Engineer: The target is the reverse transcriptase RNase H-like domain-containing protein from Austropuccinia psidii MF-1.

Target sequence: MTQERIEAYEKIRKDLTEIPLLLMTDWNIPFRLYIDSCGDGLGEALHQLQTIYDKPKEGPVFYISRQIKPTEARYGASQMKCLCLVWALEKLHYYLDGSVFEVLTDCNAVKSLLNMKTPNRHMLRW

Starting minibinder: QRRGRNGLAILRHIDDPDPDARRLFRKADLADLLTESLREAPDPGDDAAFEEVFRRRLRKLLRRRQ

Co-folded model of the target and the binder:
Amino acid sequence: MTQERIEAYEKIRKDLTEIPLLLMTDWNIPFRLYIDSCGDGLGEALHQLQTIYDKPKEGPVFYISRQIKPTEARYGASQMKCLCLVWALEKLHYYLDGSVFEVLTDCNAVKSLLNMKTPNRHMLRW
Amino acid sequence: QRRGRNGLAILRHIDDPDPDARRLFRKADLADLLTESLREAPDPGDDAAFEEVFRRRLRKLLRRRQ
């Protein structure tokens, strides 16, 4: 193999061996779903805040990502983050169906929603 | 907690420390809200127009649940 191919192979091997370890899912506690979108991709991280050796430890349970479609390339930041969440709800169905989960995002549409006044202020009485 | 139907989403902004600044949705209702808002938005590049569509549909959803 040429030197260039050897270096490319070693980089791929390093990336594979450095994939972060996932926590084993604890089905008795809520998930945390982090929504992130960048330029040409959607990315989501599913976490849990578990207690390990009597200490709180937040860590990943699962990751998903995809490349955006050509029809999606013109979306603004809020649209893109909402698209990311729609996709996560579909792809993470195995984890999220029947579960309680927090969605954590820096989306401006969400910020406006949280500041919106409603006739009934008991939205958190769950 | 595993017995929730369709799941329960607690929507939070990552930068807001207020524990009361949350909204609860059934997973299906949240998915429908987001999907329909993306479909209705008049200009994909216009975040302000999208946010207005999203807010209007959200108000409609919240009225049904009251």
């Amino acid at each position: 193999m040429t030197q260039e191919r050897i270096e490319a192979y070693e980089k791929i091997r390093k990336d594979l061996t450095e994939i972060p370890l996932l926590l084993m899912t604890d089905w008795n506690i809520p998930f945390r779903l982090y929504i992130d979108s960048c330029g040409d991709g959607l990315g989501e991280a599913l976490h849990q805040l578990q207690t390990i050796y009597d200490k709180p430890k937040e860590g990943p349970v699962f990751y998903i990502s995809r490349q955006i479609k050509p029809t999606e390339a013109r979306y603004g930041a809020s649209q893109m983050k909402c698209l990311c969440l729609v996709w996560a709800l579909e792809k993470l169905h195995y984890y999220l169906d029947g579960s309680v989960f927090e969605v954590l995002t820096d989306c401006n549409a969400v910020k406006s929603l949280l500041n919106m006044k409603t006739p009934n202020r008991h939205m958190l009485r769950w | 907690q595993r017995r929730g139907r369709n799941g329960l989403a607690i929507l939070r902004h990552i930068d807001d420390p207020d524990p009361d600044a949350r909204r609860l949705f059934r997973k299906a209702d949240l998915a429908d809200l987001l999907t329909e808002s993306l479909r209705e938005a008049p200009d994909p590049g216009d975040d302000a127009a999208f946010e207005e569509v999203f807010r209007r549909r959200l108000r409609k959803l919240l009225r049904r649940r009251q």

Analyst: All structures and binding effects here are computed, not measured.

Engineer: The first candidate mutates the binder with L8I+H13N+A31I. L8 lies against target V100 and W126, H13 contacts target D106 and K111, and A31 grazes target L89.

Analyst: Computed binding goes up, making this the running best. I8 keeps its backbone pairing but leaves W126, and N13 retains only K111. I31 now packs against L89, plausibly burying more hydrophobic surface, though no mutation is isolated.

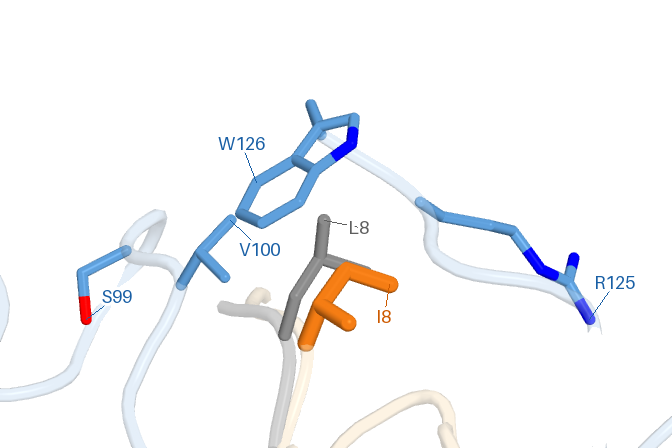
L8I near target S99, V100 and W126, with the old side chain gray, the new orange and target residues blue. Here and below, any dashes link polar atoms that lie close in one sampled model; a bond that most other predictions lack is treated as absent in the text.

Engineer: What about R23G+L24N, in the second strand? R23 hydrogen-bonds to target L113, M116 and T118, while L24 touches target L124.

Analyst: Predicted affinity holds steady, so neither mutation is kept. Both new residues only skim the target, suggesting those contacts are dispensable.

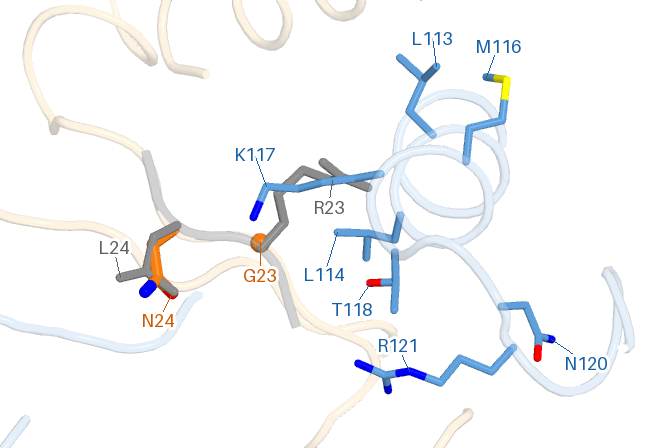
R23G+L24N beside target L113, M116, K117 and T118.

Engineer: And I14V+R55Y? Loop residue I14 rests on target Y34 and L104 through D106; R55 brushes target S112 and M116.

Analyst: Computed binding is about the same, and the running best stays. Valine, also branched and hydrophobic, preserves isoleucine's contacts. Y55 hydrogen-bonds to S112 without apparent benefit.

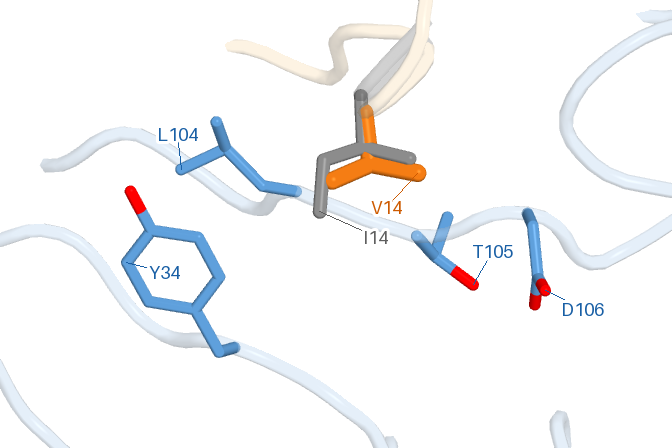
I14V against target Y34, L104, T105 and D106.

Engineer: Next is K27E+I31R+E51D, in the helices. K27 touches target F101, I31 touches target L89, and E51 hydrogen-bonds to target S78.

Analyst: Predicted affinity falls sharply. D51 keeps the hydrogen bond, but E27 sits near the similarly negative target D97, and R31 brings charge against hydrophobic L89. Either could be costly.

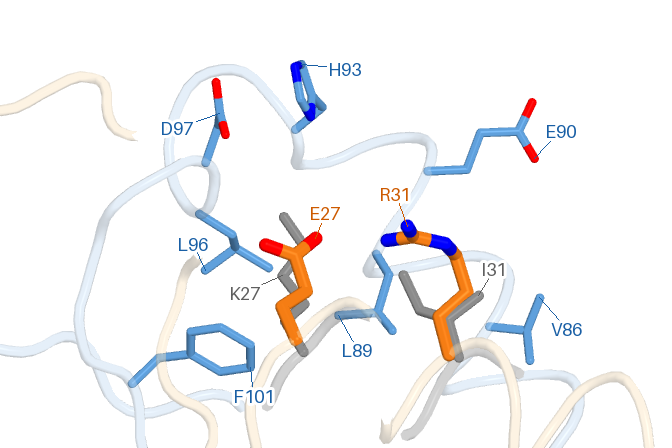
K27E+I31R near target L89, D97 and F101.

Engineer: How does A41V+F54M fare? Loop residue A41 grazes target Q79, and F54, in the second helix, packs against target A109 and L113.

Analyst: It is predicted to bind better and becomes the running best. Both positions keep their partners, while binder F50 and E51 gain contact with A109. Flexible methionine may let the helix settle, though V41 could contribute.

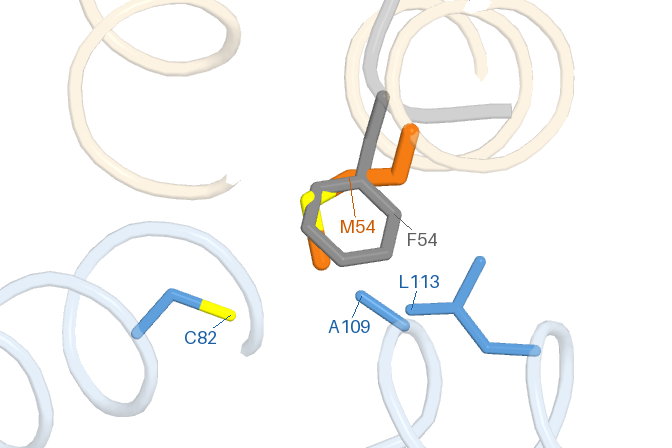
F54M among target C82, A109 and L113.

Engineer: Now D15S+L34V+L58F. D15 forms a salt bridge with target K111, L34 covers target C82, L85 and V86, and L58 meets target L113 and M116.

Analyst: Computed binding barely moves, so these are dropped. The salt bridge and L34's contact with L85 disappear, while F58 reaches target M123. Gains and losses may cancel.

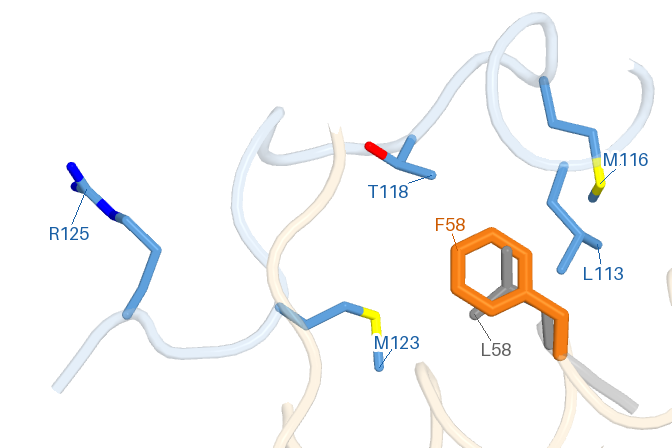
L58F near target L113, M116 and M123.

Engineer: What of L11Y+R26I+L34F? L11, in the first strand, touches target V103 and V110, R26 leans on target W126, and L34 again covers target C82, L85 and V86.

Analyst: The combination is expected to hurt. Y11 trades V110 for target T105 and L114, I26 loses contact, and F34 adds target L113. Binder M54 leaves target A109, so the rings may crowd the interface.

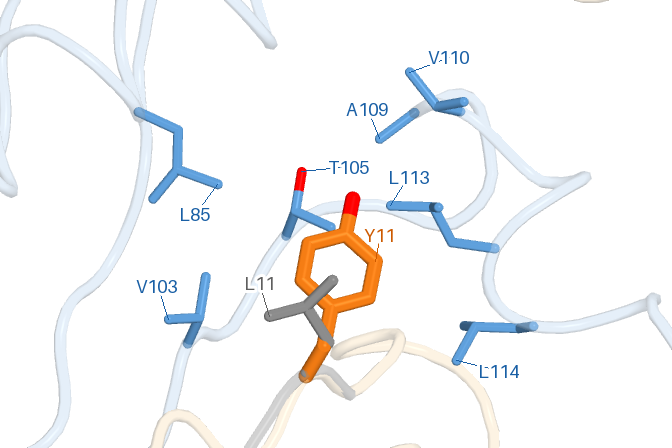
L11Y among target V103, T105, V110 and L114.

Engineer: Suppose L11Y comes with R65I instead, replacing an arginine that skims target R125 and W126?

Analyst: This too is predicted to bind worse. I65 has no lasting contact. Y11 touches more of the target than leucine does, yet binder M54 again leaves target A109. Tyrosine is the shared suspect, probably too bulky here.

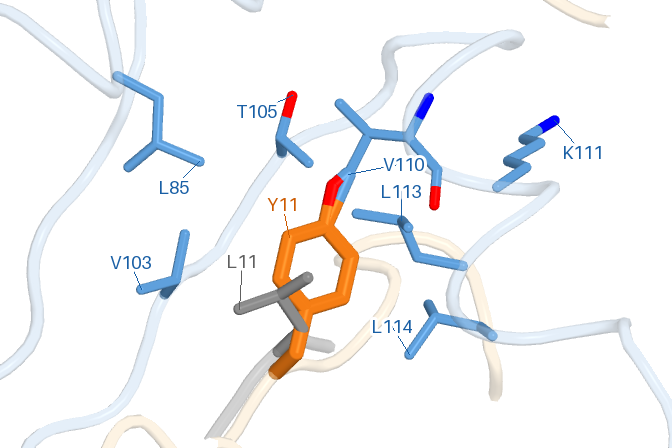
L11Y near target L85, V103, V110 and L113.

Engineer: Then I8E+R65L? I8 pairs with the target's S99 and F101 backbone and touches V100; R65 just reaches the target's tail.

Analyst: Predicted affinity is essentially unchanged, so the running best stands. L65 sits free, and E8 loses V100 but keeps the pairing, which seems to matter more than its side chain.

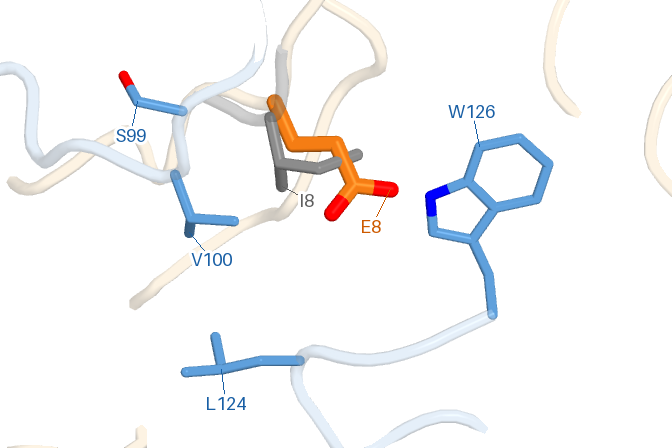
I8E beside target S99 and V100.

Engineer: Consider R23E+L33Q. R23 bonds to the target backbone at L113 and M116, and L33 grazes L113.

Analyst: Computed binding goes down steeply, with no reliable placement of the binder. Since G23 is tolerated, losing arginine seems insufficient. Glutamate may clash with backbone carbonyls, or Q33 may destabilize the binder.

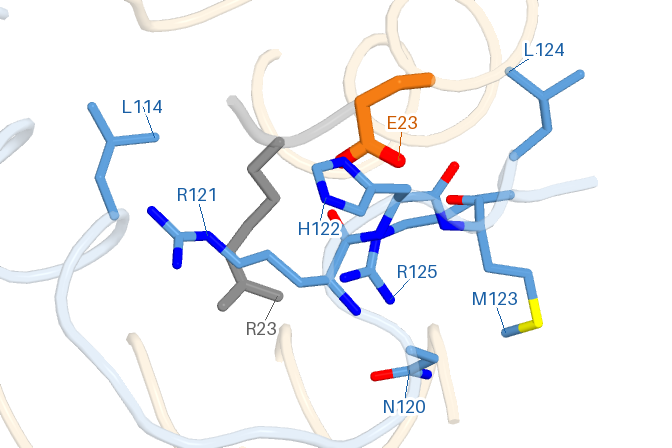
R23E overlaid on the earlier pose, near target L114, R121 and R125.

Engineer: What happens with I14Q+R55K+L62Q? I14 rests on target Y34 and L104 through D106, R55 contacts target S112 and M116, and L62 touches target T118.

Analyst: Predicted affinity stays level, and nothing carries forward. Contacts with Y34, D106, S112 and T118 go, but Q14 keeps its backbone bond to T105, probably the important part.

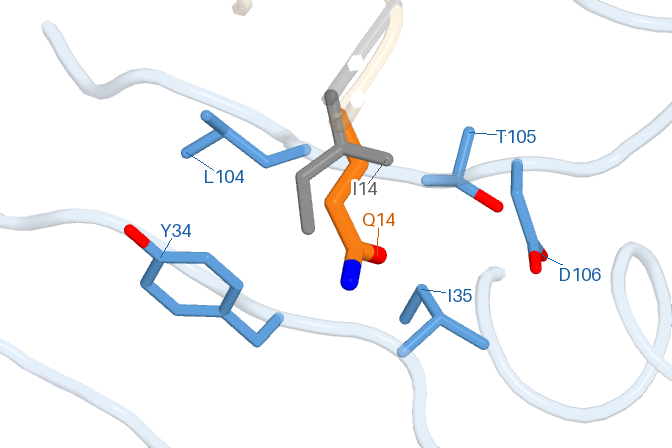
I14Q beside target Y34, L104 and T105.

Engineer: And I8A+L24I+L62A? I8 touches target V100, L24 now has no steady partner, and L62 meets target T118.

Analyst: It is expected neither to help nor hurt, and isn't kept. Both alanines retain their partners, suggesting little need for bulk, while I24 reaches target L124.

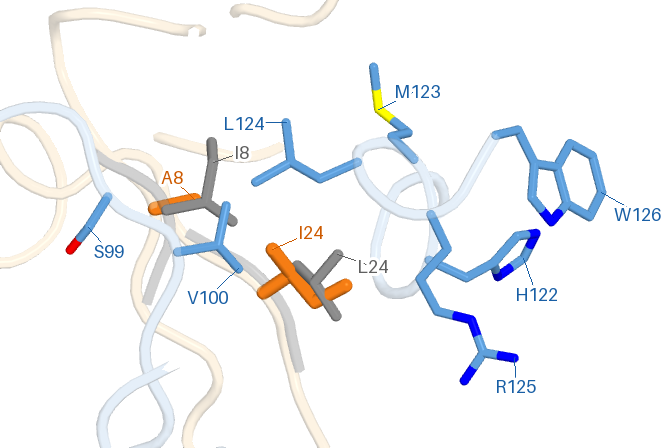
I8A+L24I near target V100 and L124.

Engineer: Next, R23K+L30V+L62I. R23 bonds to the target's L113 and M116 backbone, L30 touches target L89, and L62 touches target T118.

Analyst: Computed binding is similar, leaving the running best in place. K23 bonds to M116 and T118, V30 loosens from L89, and I62 keeps T118. These conservative swaps appear tolerated.

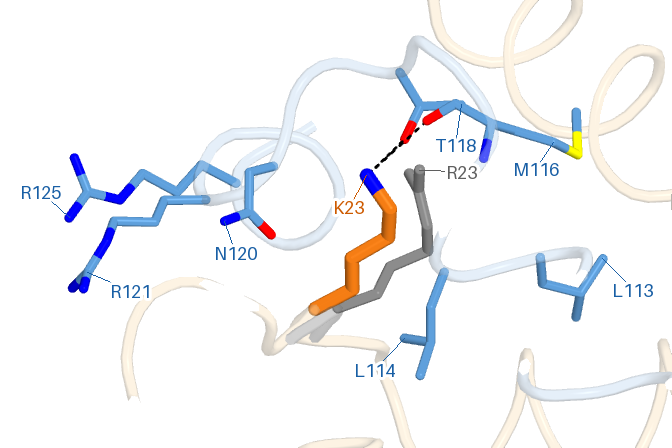
R23K near target L114, M116 and T118.

Engineer: How about L24V+L38F+R65L? L38, in the first helix, packs against target Y75, Q79 and L83; the others hardly engage.

Analyst: Predicted affinity neither rises nor falls appreciably, so they are set aside. V24 and L65 sit free. F38 adds target C82, so this site apparently has room for a ring.

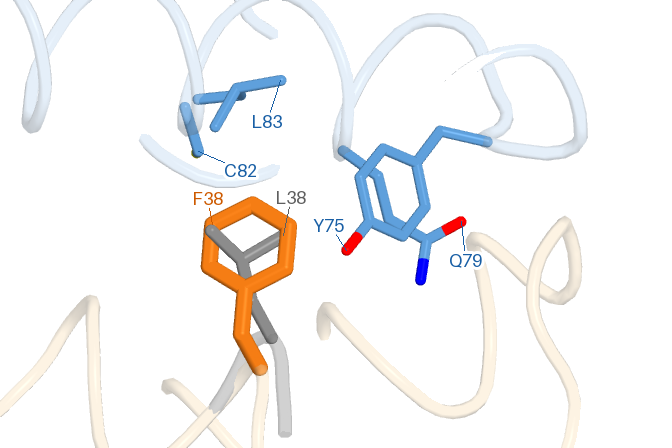
L38F against target Y75, Q79, C82 and L83.

Engineer: Now G7A+L34Q+V41F. Loop residue G7 skims target L96, G98 and S99, L34 covers target C82, L85 and V86, and V41 grazes target Q79.

Analyst: This is predicted to impair binding severely, and no dependable complex emerges. Polar glutamine may suit that hydrophobic patch poorly, or the loop may need glycine's flexibility. F41 cannot be excluded.

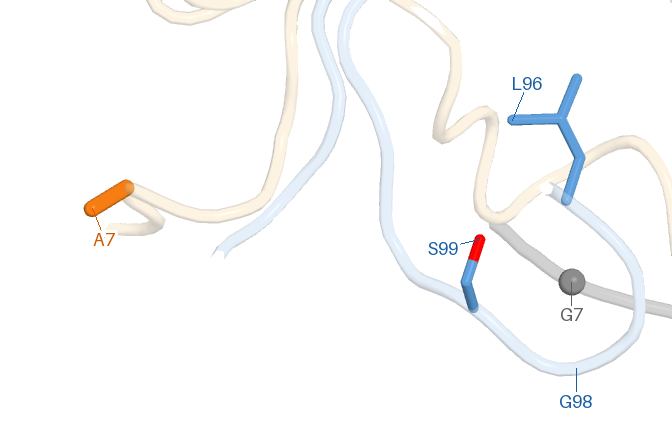
G7A overlaid on the earlier pose, near target L96, G98 and S99.

Engineer: What about A9M+R12N, in the first strand? A9 touches target F101, and R12 forms a salt bridge with target E102, near target R32.

Analyst: Computed binding goes down substantially. N12 keeps the backbone pairing but loses the salt bridge. M9 reaches target L89 and V103, while binder L30 loses L89. Crowding, the lost charge or both could explain it.

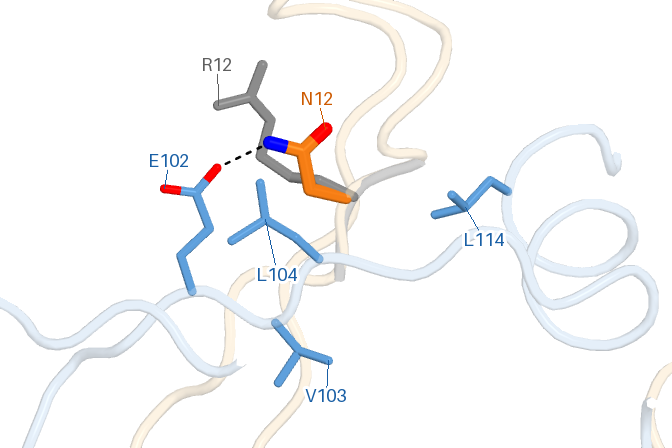
R12N beside target E102, V103 and L104.

Engineer: And L11R+K27P? L11 packs against target V103 and V110, and K27 against target L89 and F101.

Analyst: It is predicted to bind far worse. The binder shifts and its strand pairing changes. R11 abandons the hydrophobic site for target E102, near R32, and P27 loses contact. Charge probably cannot stay buried there, and proline may distort the helix.

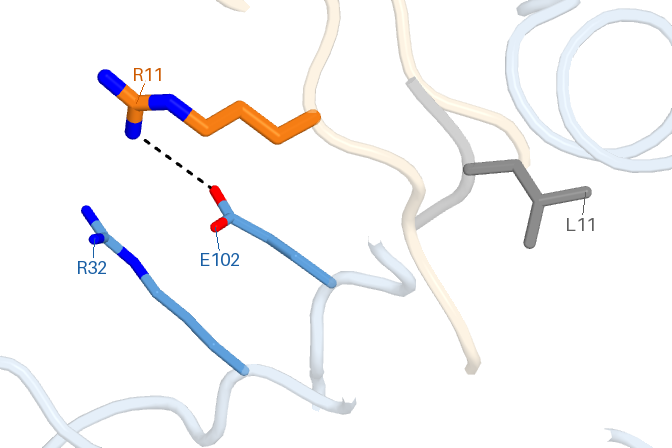
L11R near target R32 and E102, with the old binder overlaid on the new pose.

Engineer: What does G7Y+A9L do? G7 lies lightly along target L96, G98 and S99, and A9 touches target F101.

Analyst: Predicted affinity falls a long way. Y7 spreads across the target loop and L9 adds target L89, but backbone bonds from binder N6 and I8 to target G98 and S99 vanish. The added bulk probably pries the strands apart.

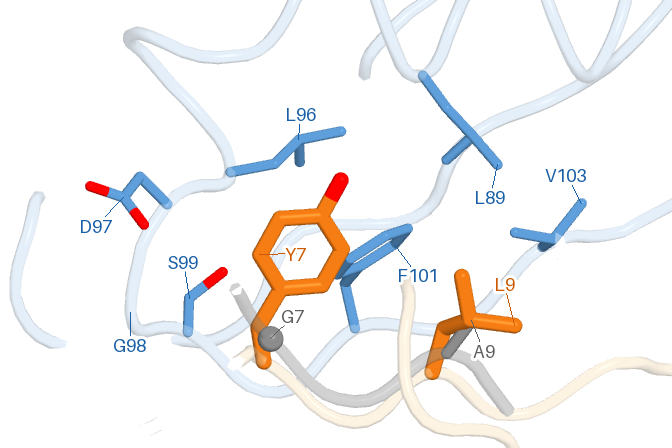
G7Y+A9L near target L89, L96, S99 and F101.

Engineer: Which design is best overall?

Analyst: The one carrying L8I+H13N+A31I+A41V+F54M. It is predicted to bind far better than the start, with a confidently modelled interface.

Final sequence: QRRGRNGIAILRNIDDPDPDARRLFRKADLIDLLTESLREVPDPGDDAAFEEVMRRRLRKLLRRRQ

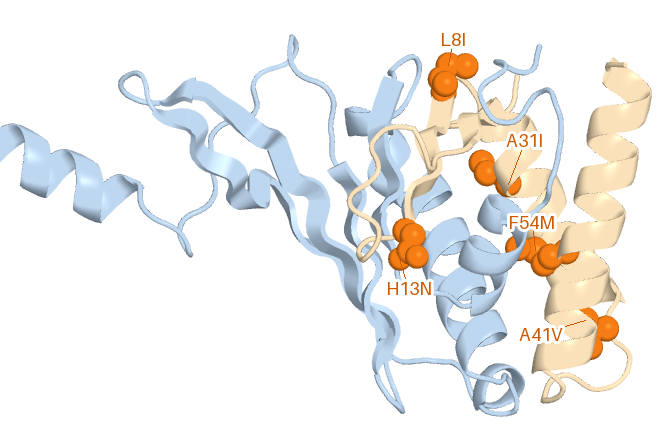
The final complex, with the target pale blue, the binder pale orange and mutated side chains as orange spheres.

Engineer: What does this target want from a binder?

Analyst: The predictions favor a strand, binder positions 8 to 14, paired with the backbone of target S99 to T105. Side chains can vary at 8 and 14, but the favored pattern is small residues at 7 and 9, leucine at 11, and arginine at 12 facing target E102.

They also favor hydrophobic binder residues at 30, 31, 34 and 38 along the target helix from Q79 to L89, and methionine at 54 against target A109 and L113. Binder positions 24, 55, 62 and 65 look permissive.

Avoid bulk at binder 7, 9 and 11, charge at 11 and 31, glutamine at 33 and 34, glutamate at 23 and 27, and proline at 27. These warnings come from combined mutations, so individual blame remains an inference.